Q: What is the target?

A: It is a CHC2 zinc finger domain-containing protein from Eubacterium callanderi, possibly just one domain of the full protein. The binder is a helical minibinder of 77 residues.

Target sequence: MTTKEKADLIKASLTMRELLGMYGLARNSRHNRIPCPIHDGKDRNFSFTDFGFKCFVCGAEGGLVHFVELYRGLSFEAALEEINGRFRLWEDYPELESVESSRNQHKKDS

Q: Here is the starting design: MTVKELAEELAELLNGREESPAEIKAITLAYLERNGASDSDSIKILWDAAQALYKAGHEANEDIEDVLNEIINEIAQ

The two are predicted to dock like this:
Amino acid sequence: MTTKEKADLIKASLTMRELLGMYGLARNSRHNRIPCPIHDGKDRNFSFTDFGFKCFVCGAEGGLVHFVELYRGLSFEAALEEINGRFRLWEDYPELESVESSRNQHKKDS
Amino acid sequence: MTVKELAEELAELLNGREESPAEIKAITLAYLERNGASDSDSIKILWDAAQALYKAGHEANEDIEDVLNEIINEIAQ
């Protein structure tokens, strides 16, 4: 899969709350507003929807993969792989390509 | 009116309201329709209105922000 296809699958498969949950963020918050983990703020200026986030203090904003880039200090490609390590959305085993046609794991509902 | 002006007006309309989530949603959707906001503009208006409500500081506004975020999710779906 291309990096674009991996990013599209992440967007189709996960919400921001689920993604934040892999880092222990937003677990006990019933609201879509937490202290910003990017600039380590005290006030709840980090707001998120199912599809993205925005901090109204430091200006950090973007989608699911970009959150991981900023929070972890990773390249785009490394962020994709960190997300897949937790959620197992695709398989990275080249020796399995010959049987890949029998695999139907690209579901949008999760 | 600009997106910024619409967001400020919407925040003033909603500020401190203790009505149910369904009533807040109905007021908000009617506001967006009345002003002819496109889906793209509605998302921007809702983001900025939620921030204005947060800054206004009423405790009830956190529940209103959740309603605005729900509408964004429905539009972006």

Where on the target does it sit?

A: It lies across strands bearing the target's Ser47, Phe48, Thr49, Phe53 and Lys54, and reaches loops bearing His31, Asn32, Arg33, Arg44, Asp50, Phe51 and Phe56. The binder meets this site with helices 3 and 4. All structures and binding changes here are computed, with nothing measured in a lab.

Q: Each candidate is a mutation of the parent, meaning the best binder design so far. What is the predicted effect of Glu62Asn, in helix 4, on binding?

A: Neutral. Glu62 hydrogen-bonds to the target's His31 and forms a salt bridge with Arg44, whereas Asn only rests against His31. A new salt bridge from the binder's Asp63 to the target's Arg30 may make up the difference. The starting design remains the parent.

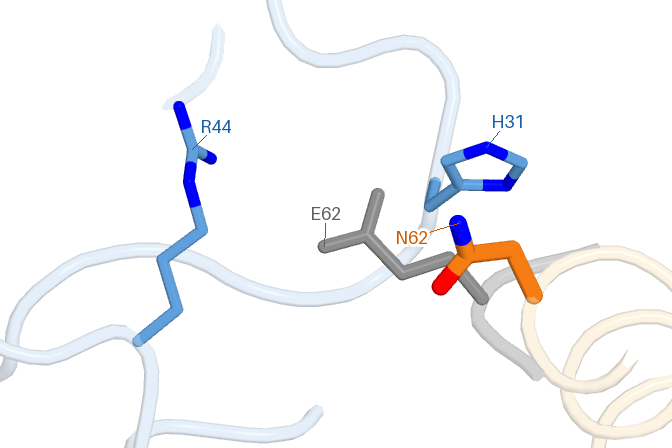
Glu62Asn near His31 and Arg44, with the old side chain gray, the new one orange and target residues blue. Each close-up shows one of several predicted models, with close polar atoms joined by dashes; some don't hold up in repeat predictions, and the text doesn't count them.

Q: Is it true that Trp47Asn, in helix 3, would leave predicted binding unaffected?

A: No, it would drop sharply. The broad Trp ring covers the target's Ser47, Phe48, Thr49, Phe53, Lys54 and Phe56. With Asn, no reliable bound arrangement emerges, presumably because a small polar group cannot cover that surface.

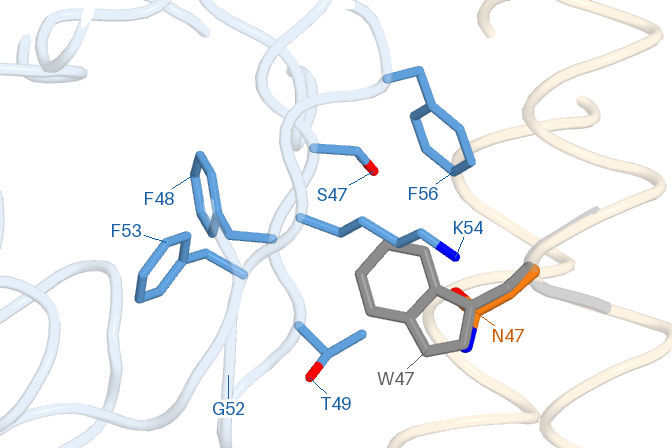
Trp47Asn, overlaid on the parent's pose, beside the target's Ser47, Phe48, Thr49, Phe53, Lys54 and Phe56.

Q: In which direction is Ala30Asp, in helix 2, expected to shift affinity?

A: Upward. Neither Ala nor Asp keeps a steady contact with the target, so the contacts do not explain the gain. This candidate becomes the parent.

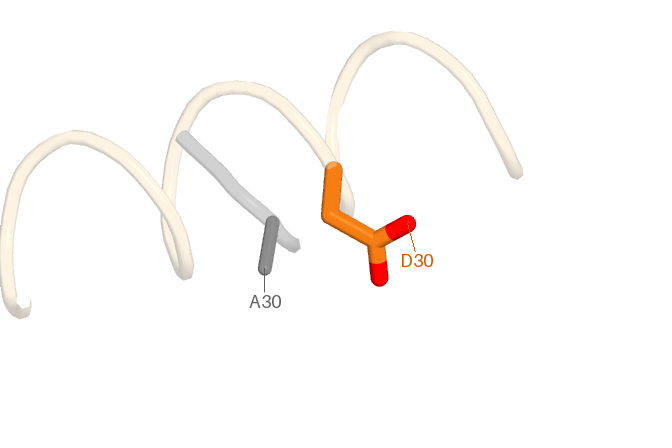
Ala30Asp, with no target residue near enough to show.

Q: Would Asp66Ser, in helix 4, tighten or loosen the modelled grip?

A: Loosen it. Asp66 lies against the target's His31 and hydrogen-bonds to both that residue and the backbone of Asn32. Ser holds neither, probably being too short and lacking the carboxylate. The salt bridge from the binder's Glu62 to the target's Arg44 also disappears.

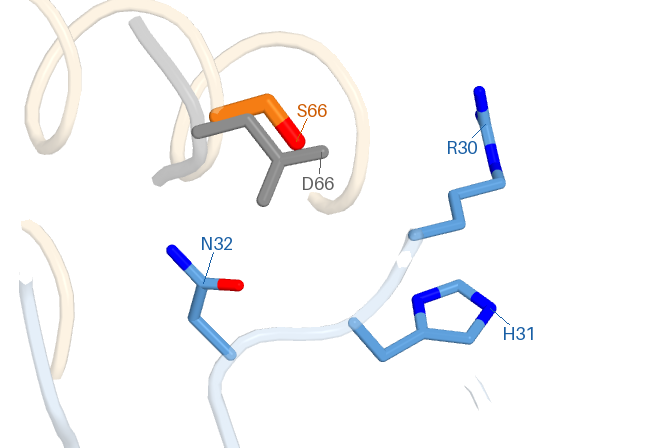
Asp66Ser beside the target's Arg30, His31 and Asn32.

Q: If the Tyr54Phe variant were made, changing helix 3, would it be expected to lose grip?

A: No, its predicted grip stays about the same. Removing the hydroxyl costs a hydrogen bond to the backbone of the target's Arg44, but the ring still leans on Arg33 and Arg44. That bond apparently adds little. The parent keeps Tyr.

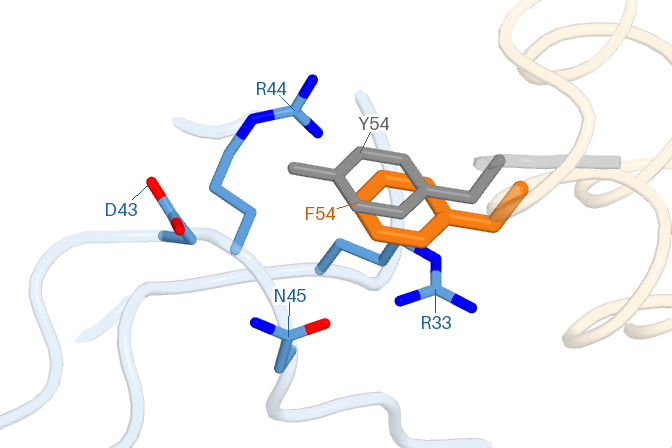
Tyr54Phe near the target's Arg33, Asp43, Arg44 and Asn45.

Q: Which better describes Glu62Ile in the predictions: a stronger binder than the parent, or a weaker one?

A: A much weaker one, with no dependable placement on the target. Ile can make neither Glu's hydrogen bond to the target's His31 nor its salt bridge to Arg44. Since Asn was tolerated earlier, a branched, nonpolar side chain may be a particularly poor match for these polar loops.

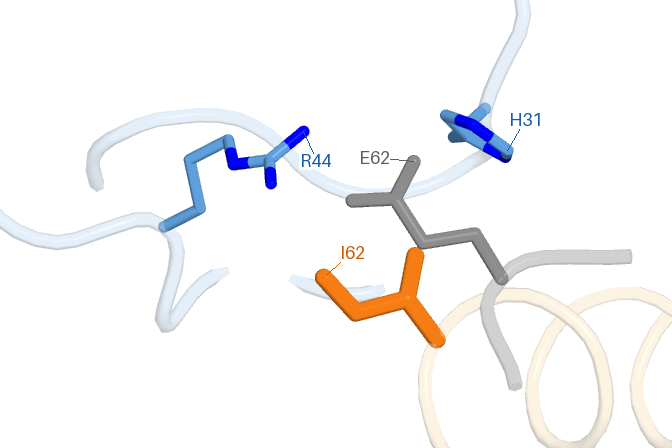
Ile replacing Glu62 near the target's His31 and Arg44.

Q: What is the computed effect of Asn69Leu, in helix 4, on binding?

A: Strongly positive. Both side chains touch the target's Thr49, but Leu plausibly suits its methyl group better and has no amide to strip of water.

Helix 3 also settles differently. The binder's Ala50 now meets the target's Phe56, Gln51 trades its hydrogen bond with Arg33 for one to the Phe56 backbone, and Tyr54 moves from Arg44 to Asn45. This candidate is the new parent, carrying Ala30Asp along.

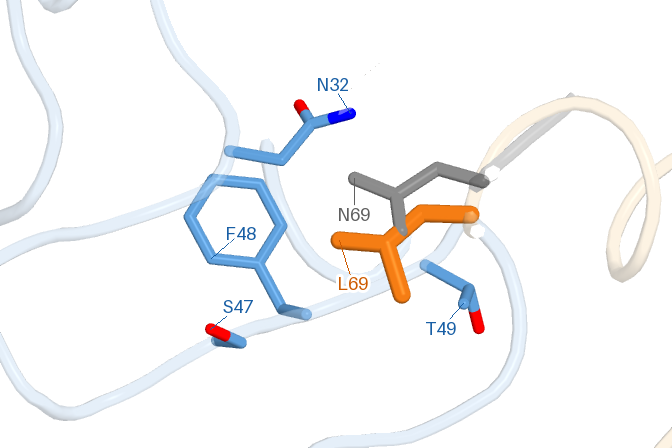
Asn69Leu beside the target's Asn32, Ser47, Phe48 and Thr49.

Q: Would Leu69Pro leave modelled binding unaffected?

A: No, it would fall steeply. Pro touches the target's Asn32 instead of Thr49. The binder also loses the Ala50 and Gln51 contacts just gained at Phe56, along with a salt bridge from its Asp48 to the target's Lys54. Proline lacks the backbone NH that a helix relies on, so it may distort helix 4 as well.

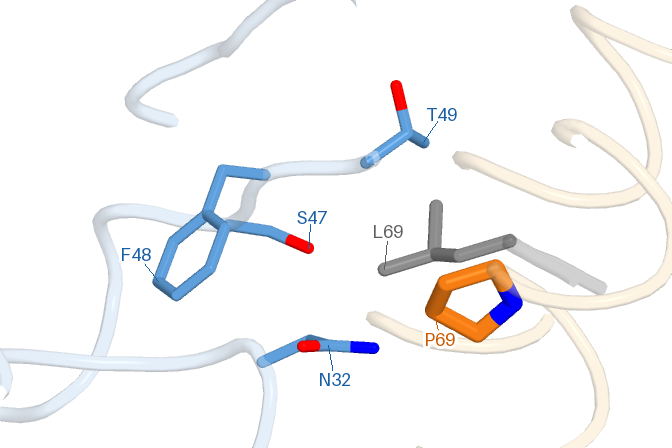
Leu69Pro beside the target's Asn32, Ser47, Phe48 and Thr49.

Q: Which way is affinity predicted to move with Glu62Asn on the present parent?

A: Far downward. Glu62 now forms salt bridges with both Arg33 and Arg44 of the target, and Asn retains only the contact with His31. The binder's Ala50 contact and Gln51 backbone bond at the target's Phe56 also go. The same mutation was neutral in the starting design, which suggests that Glu62 has more to lose in this arrangement.

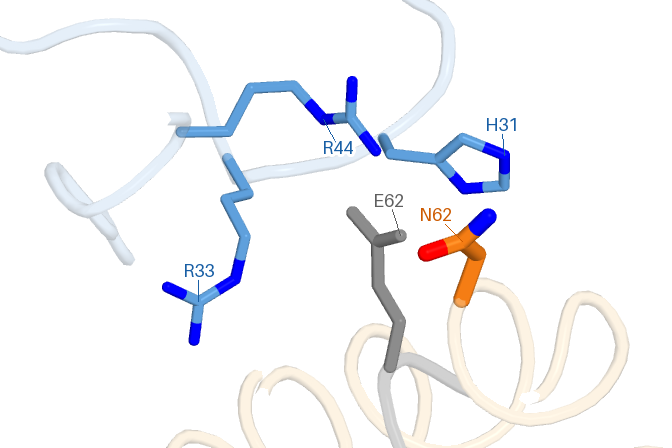
Glu62Asn among the target's His31, Arg33 and Arg44.

Q: Is Asn73Asp, in helix 4, expected to tighten or loosen the grip?

A: Loosen it greatly. Asn73 hydrogen-bonds to the backbone of the target's Asp50 and rests on Asp50 and Phe51. Asp keeps these contacts and adds a hydrogen bond to Thr49, but it brings a negative charge close to that of Asp50. Repulsion probably outweighs the added bond, and Gln51 of the binder also loses its bond to the target's Phe56.

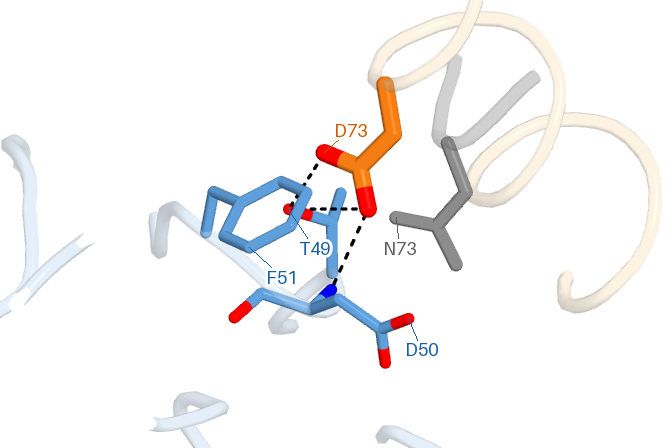
Asn73Asp next to the target's Thr49, Asp50 and Phe51.

Q: Would a Trp47Phe variant lose grip in the predictions?

A: Yes, a great deal. Phe reaches most of the target residues that Trp covers but misses Phe48, and the binder's Ala50 and Gln51 lose their contact and backbone bond at the target's Phe56. Taken with the Asn result, this suggests that the site needs the full breadth of Trp, beyond simply an aromatic ring.

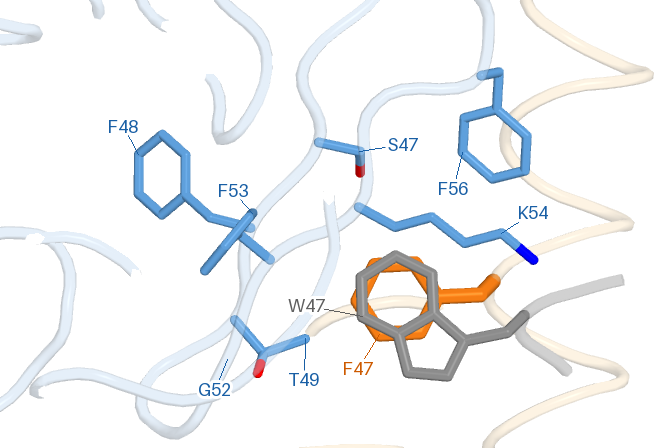
Trp47Phe against the target's Ser47, Phe48, Thr49, Phe53, Lys54 and Phe56.

Q: Is Gln51Ala, in helix 3, modelled as a stronger or a weaker binder than the parent?

A: A far weaker one. Ala still touches the target's Phe56 but cannot make Gln's hydrogen bond to its backbone. Farther off, the binder's Glu62 and Asp66 no longer rest on the target's His31, so the Gln may help seat the whole binder.

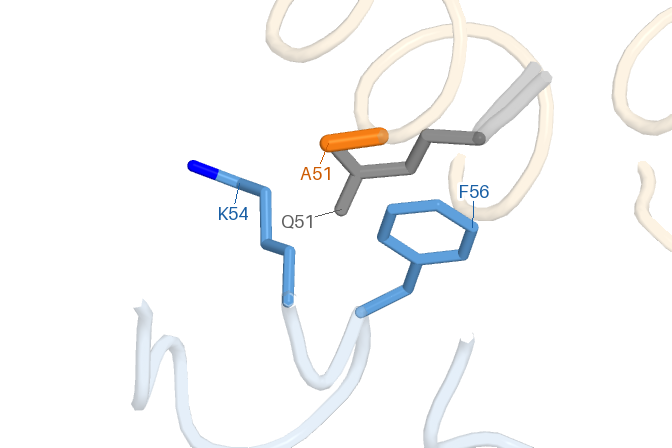
Gln51Ala near the target's Lys54 and Phe56.

Q: How does Gln77Asn, at the binder's C-terminus, affect predicted binding?

A: Negatively. Gln only grazes the target's Phe51, and the shorter Asn does the same, so the contacts offer no clear reason for the loss.

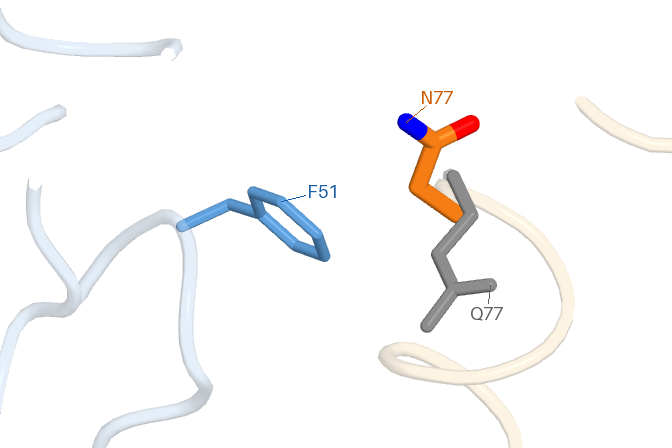
Gln77Asn near the target's Phe51.

Q: Is it true that Glu62Lys would make no difference to computed binding?

A: No, binding is predicted to drop. Lys gives up the salt bridges to the target's Arg33 and Arg44, leaving a hydrogen bond from its own backbone to Arg33. A positive charge is an unlikely partner for arginines, yet the loss is smaller than with Asn on this parent. A new salt bridge from the binder's Asp66 to the target's Arg33 may cushion it.

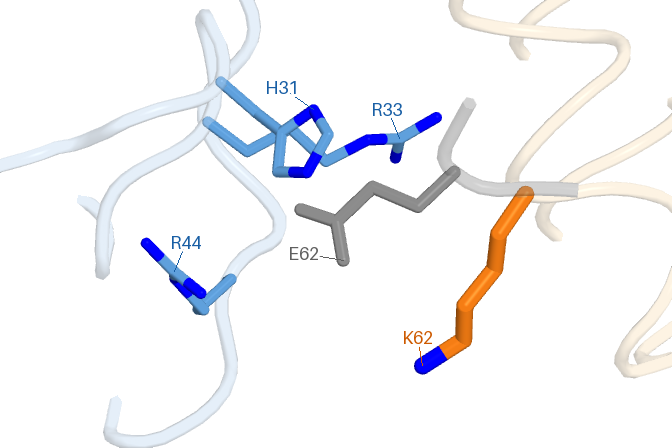
Glu62Lys among the target's His31, Arg33 and Arg44.

Q: In which direction would Gln77Trp shift the expected affinity?

A: Steeply downward. Gln's light touch on the target's Phe51 gives way to no lasting contact at all. Elsewhere, the binder's Asp48 loses its salt bridge to the target's Lys54, and Gln51 its bond to Phe56. Why a terminal residue has such distant effects is unclear.

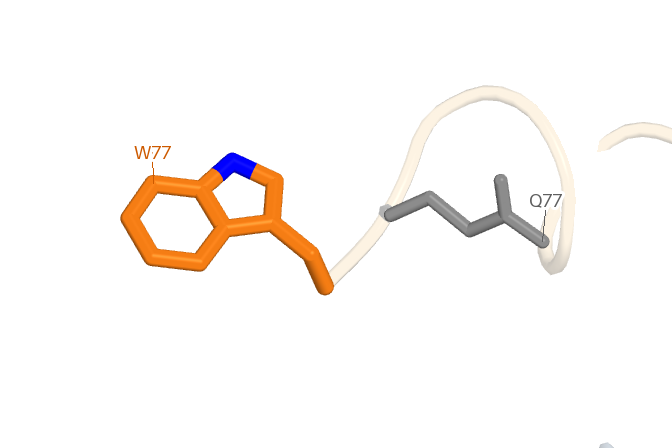
Gln77Trp, with the parent overlaid on the candidate's pose and no target residue close enough to show.

Q: Would Glu70Tyr, in helix 4, tighten or loosen the predicted grip?

A: Loosen it considerably. Neither residue holds a steady contact with the target, so any effect is probably indirect. Helix 3 slips back toward its earlier arrangement: Ala50 leaves the target's Phe56, Gln51 bonds to the target's Arg33, and Tyr54 returns to Arg44.

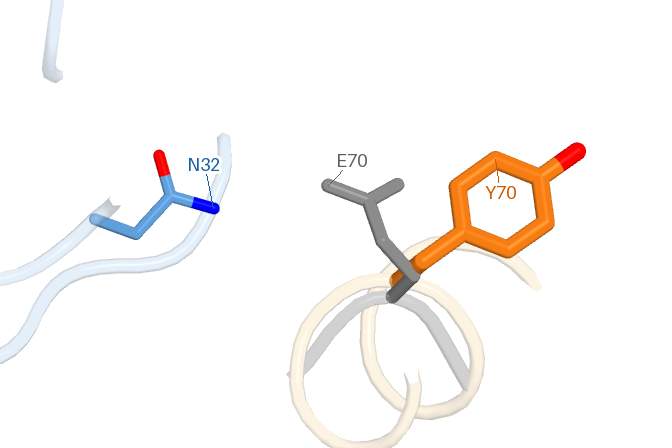
Glu70Tyr near the target's Asn32.

Q: If Tyr31Phe were made in helix 2, would the modelled grip suffer?

A: No, it stays essentially the same. Neither ring engages the target, so removing the hydroxyl takes nothing from the interface. The parent keeps Tyr here too.

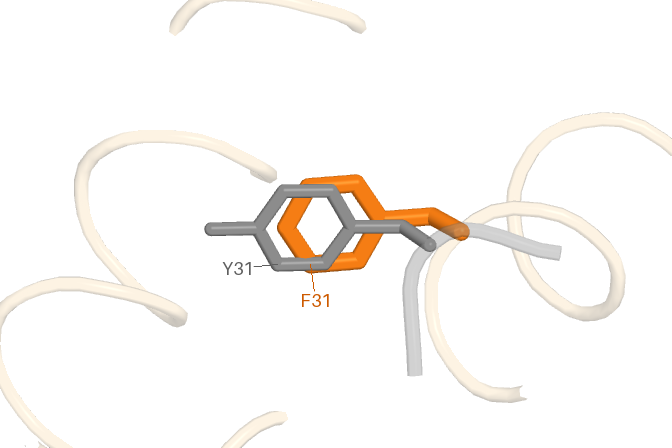
Tyr31Phe, with no target residue within drawing range.

Q: Which describes the Glu62Asp prediction better: stronger than the parent, or weaker?

A: Weaker. Asp keeps the contact with the target's His31 and the salt bridge to Arg44, but loses Arg33, and the binder's Gln51 no longer bonds to the target's Phe56. Asp fares better than Asn on this parent, so charge seems to help, but spanning both arginines apparently takes Glu's extra methylene.

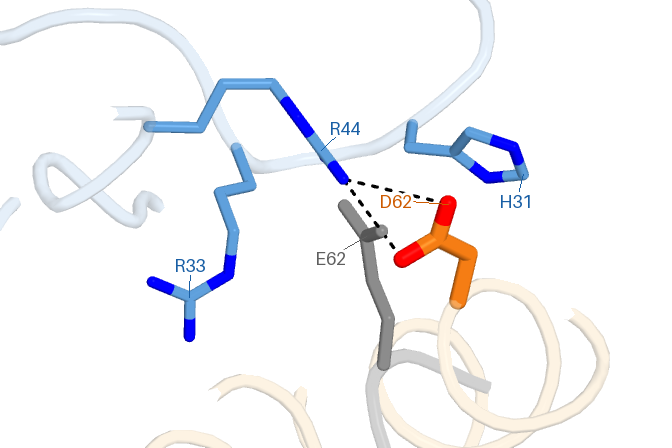
Glu62Asp among the target's His31, Arg33 and Arg44.

Q: What is the predicted effect of Leu69Glu on binding?

A: Strongly negative, and the candidate finds no convincing position on the target. A carboxylate takes the place of the Leu that rests on the target's Thr49, and burying a charge there is likely costly.

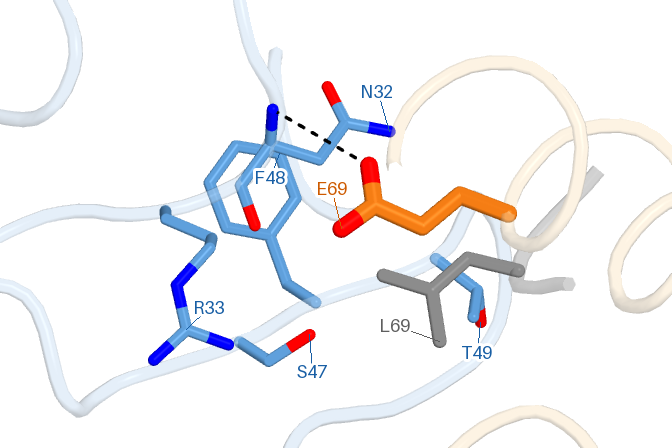
Leu69Glu near the target's Asn32, Arg33, Ser47, Phe48 and Thr49.

Q: Which design comes out best overall?

A: The one carrying Ala30Asp and Asn69Leu. It is predicted to bind far better than the starting design, with a confidently modelled interface, and Asn69Leu is the larger step.

Final sequence: MTVKELAEELAELLNGREESPAEIKAITLDYLERNGASDSDSIKILWDAAQALYKAGHEANEDIEDVLLEIINEIAQ

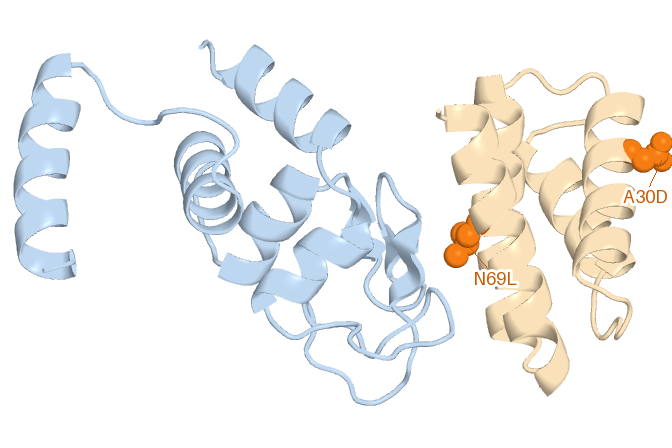
The final complex, with the target pale blue, the binder pale orange and the side chains changed from the start as orange spheres.

Q: What does this target want from a binder?

A: Over the target's strands, the predictions favor nonpolar coverage: Trp at binder position 47 and Leu at 69, with Ile72 also on the target's Thr49 and Ala76 on Phe51. Around that core they favor neutral amides that bond to the target's backbone, Gln51 to Phe56 and Asn73 to Asp50.

Facing the target's basic loops, they favor acids of the right length: Glu62 between Arg33 and Arg44, and Asp66 at His31 and Asn32. The binder's Glu65 and Asp48 add salt bridges to the target's Arg33 and Lys54, though neither is tested by mutation. At binder position 54, Tyr and Phe do equally well on the earlier parent.

The predictions argue against shrinking the binder's Trp47, Gln51 or Asp66, putting Pro or Glu at 69, replacing Glu62 in the final arrangement, or bringing a negative charge beside the target's Asp50. They also favor Asp30, Glu70 and Gln77 in the binder despite little or no contact, so a residue outside the interface is not necessarily free to change.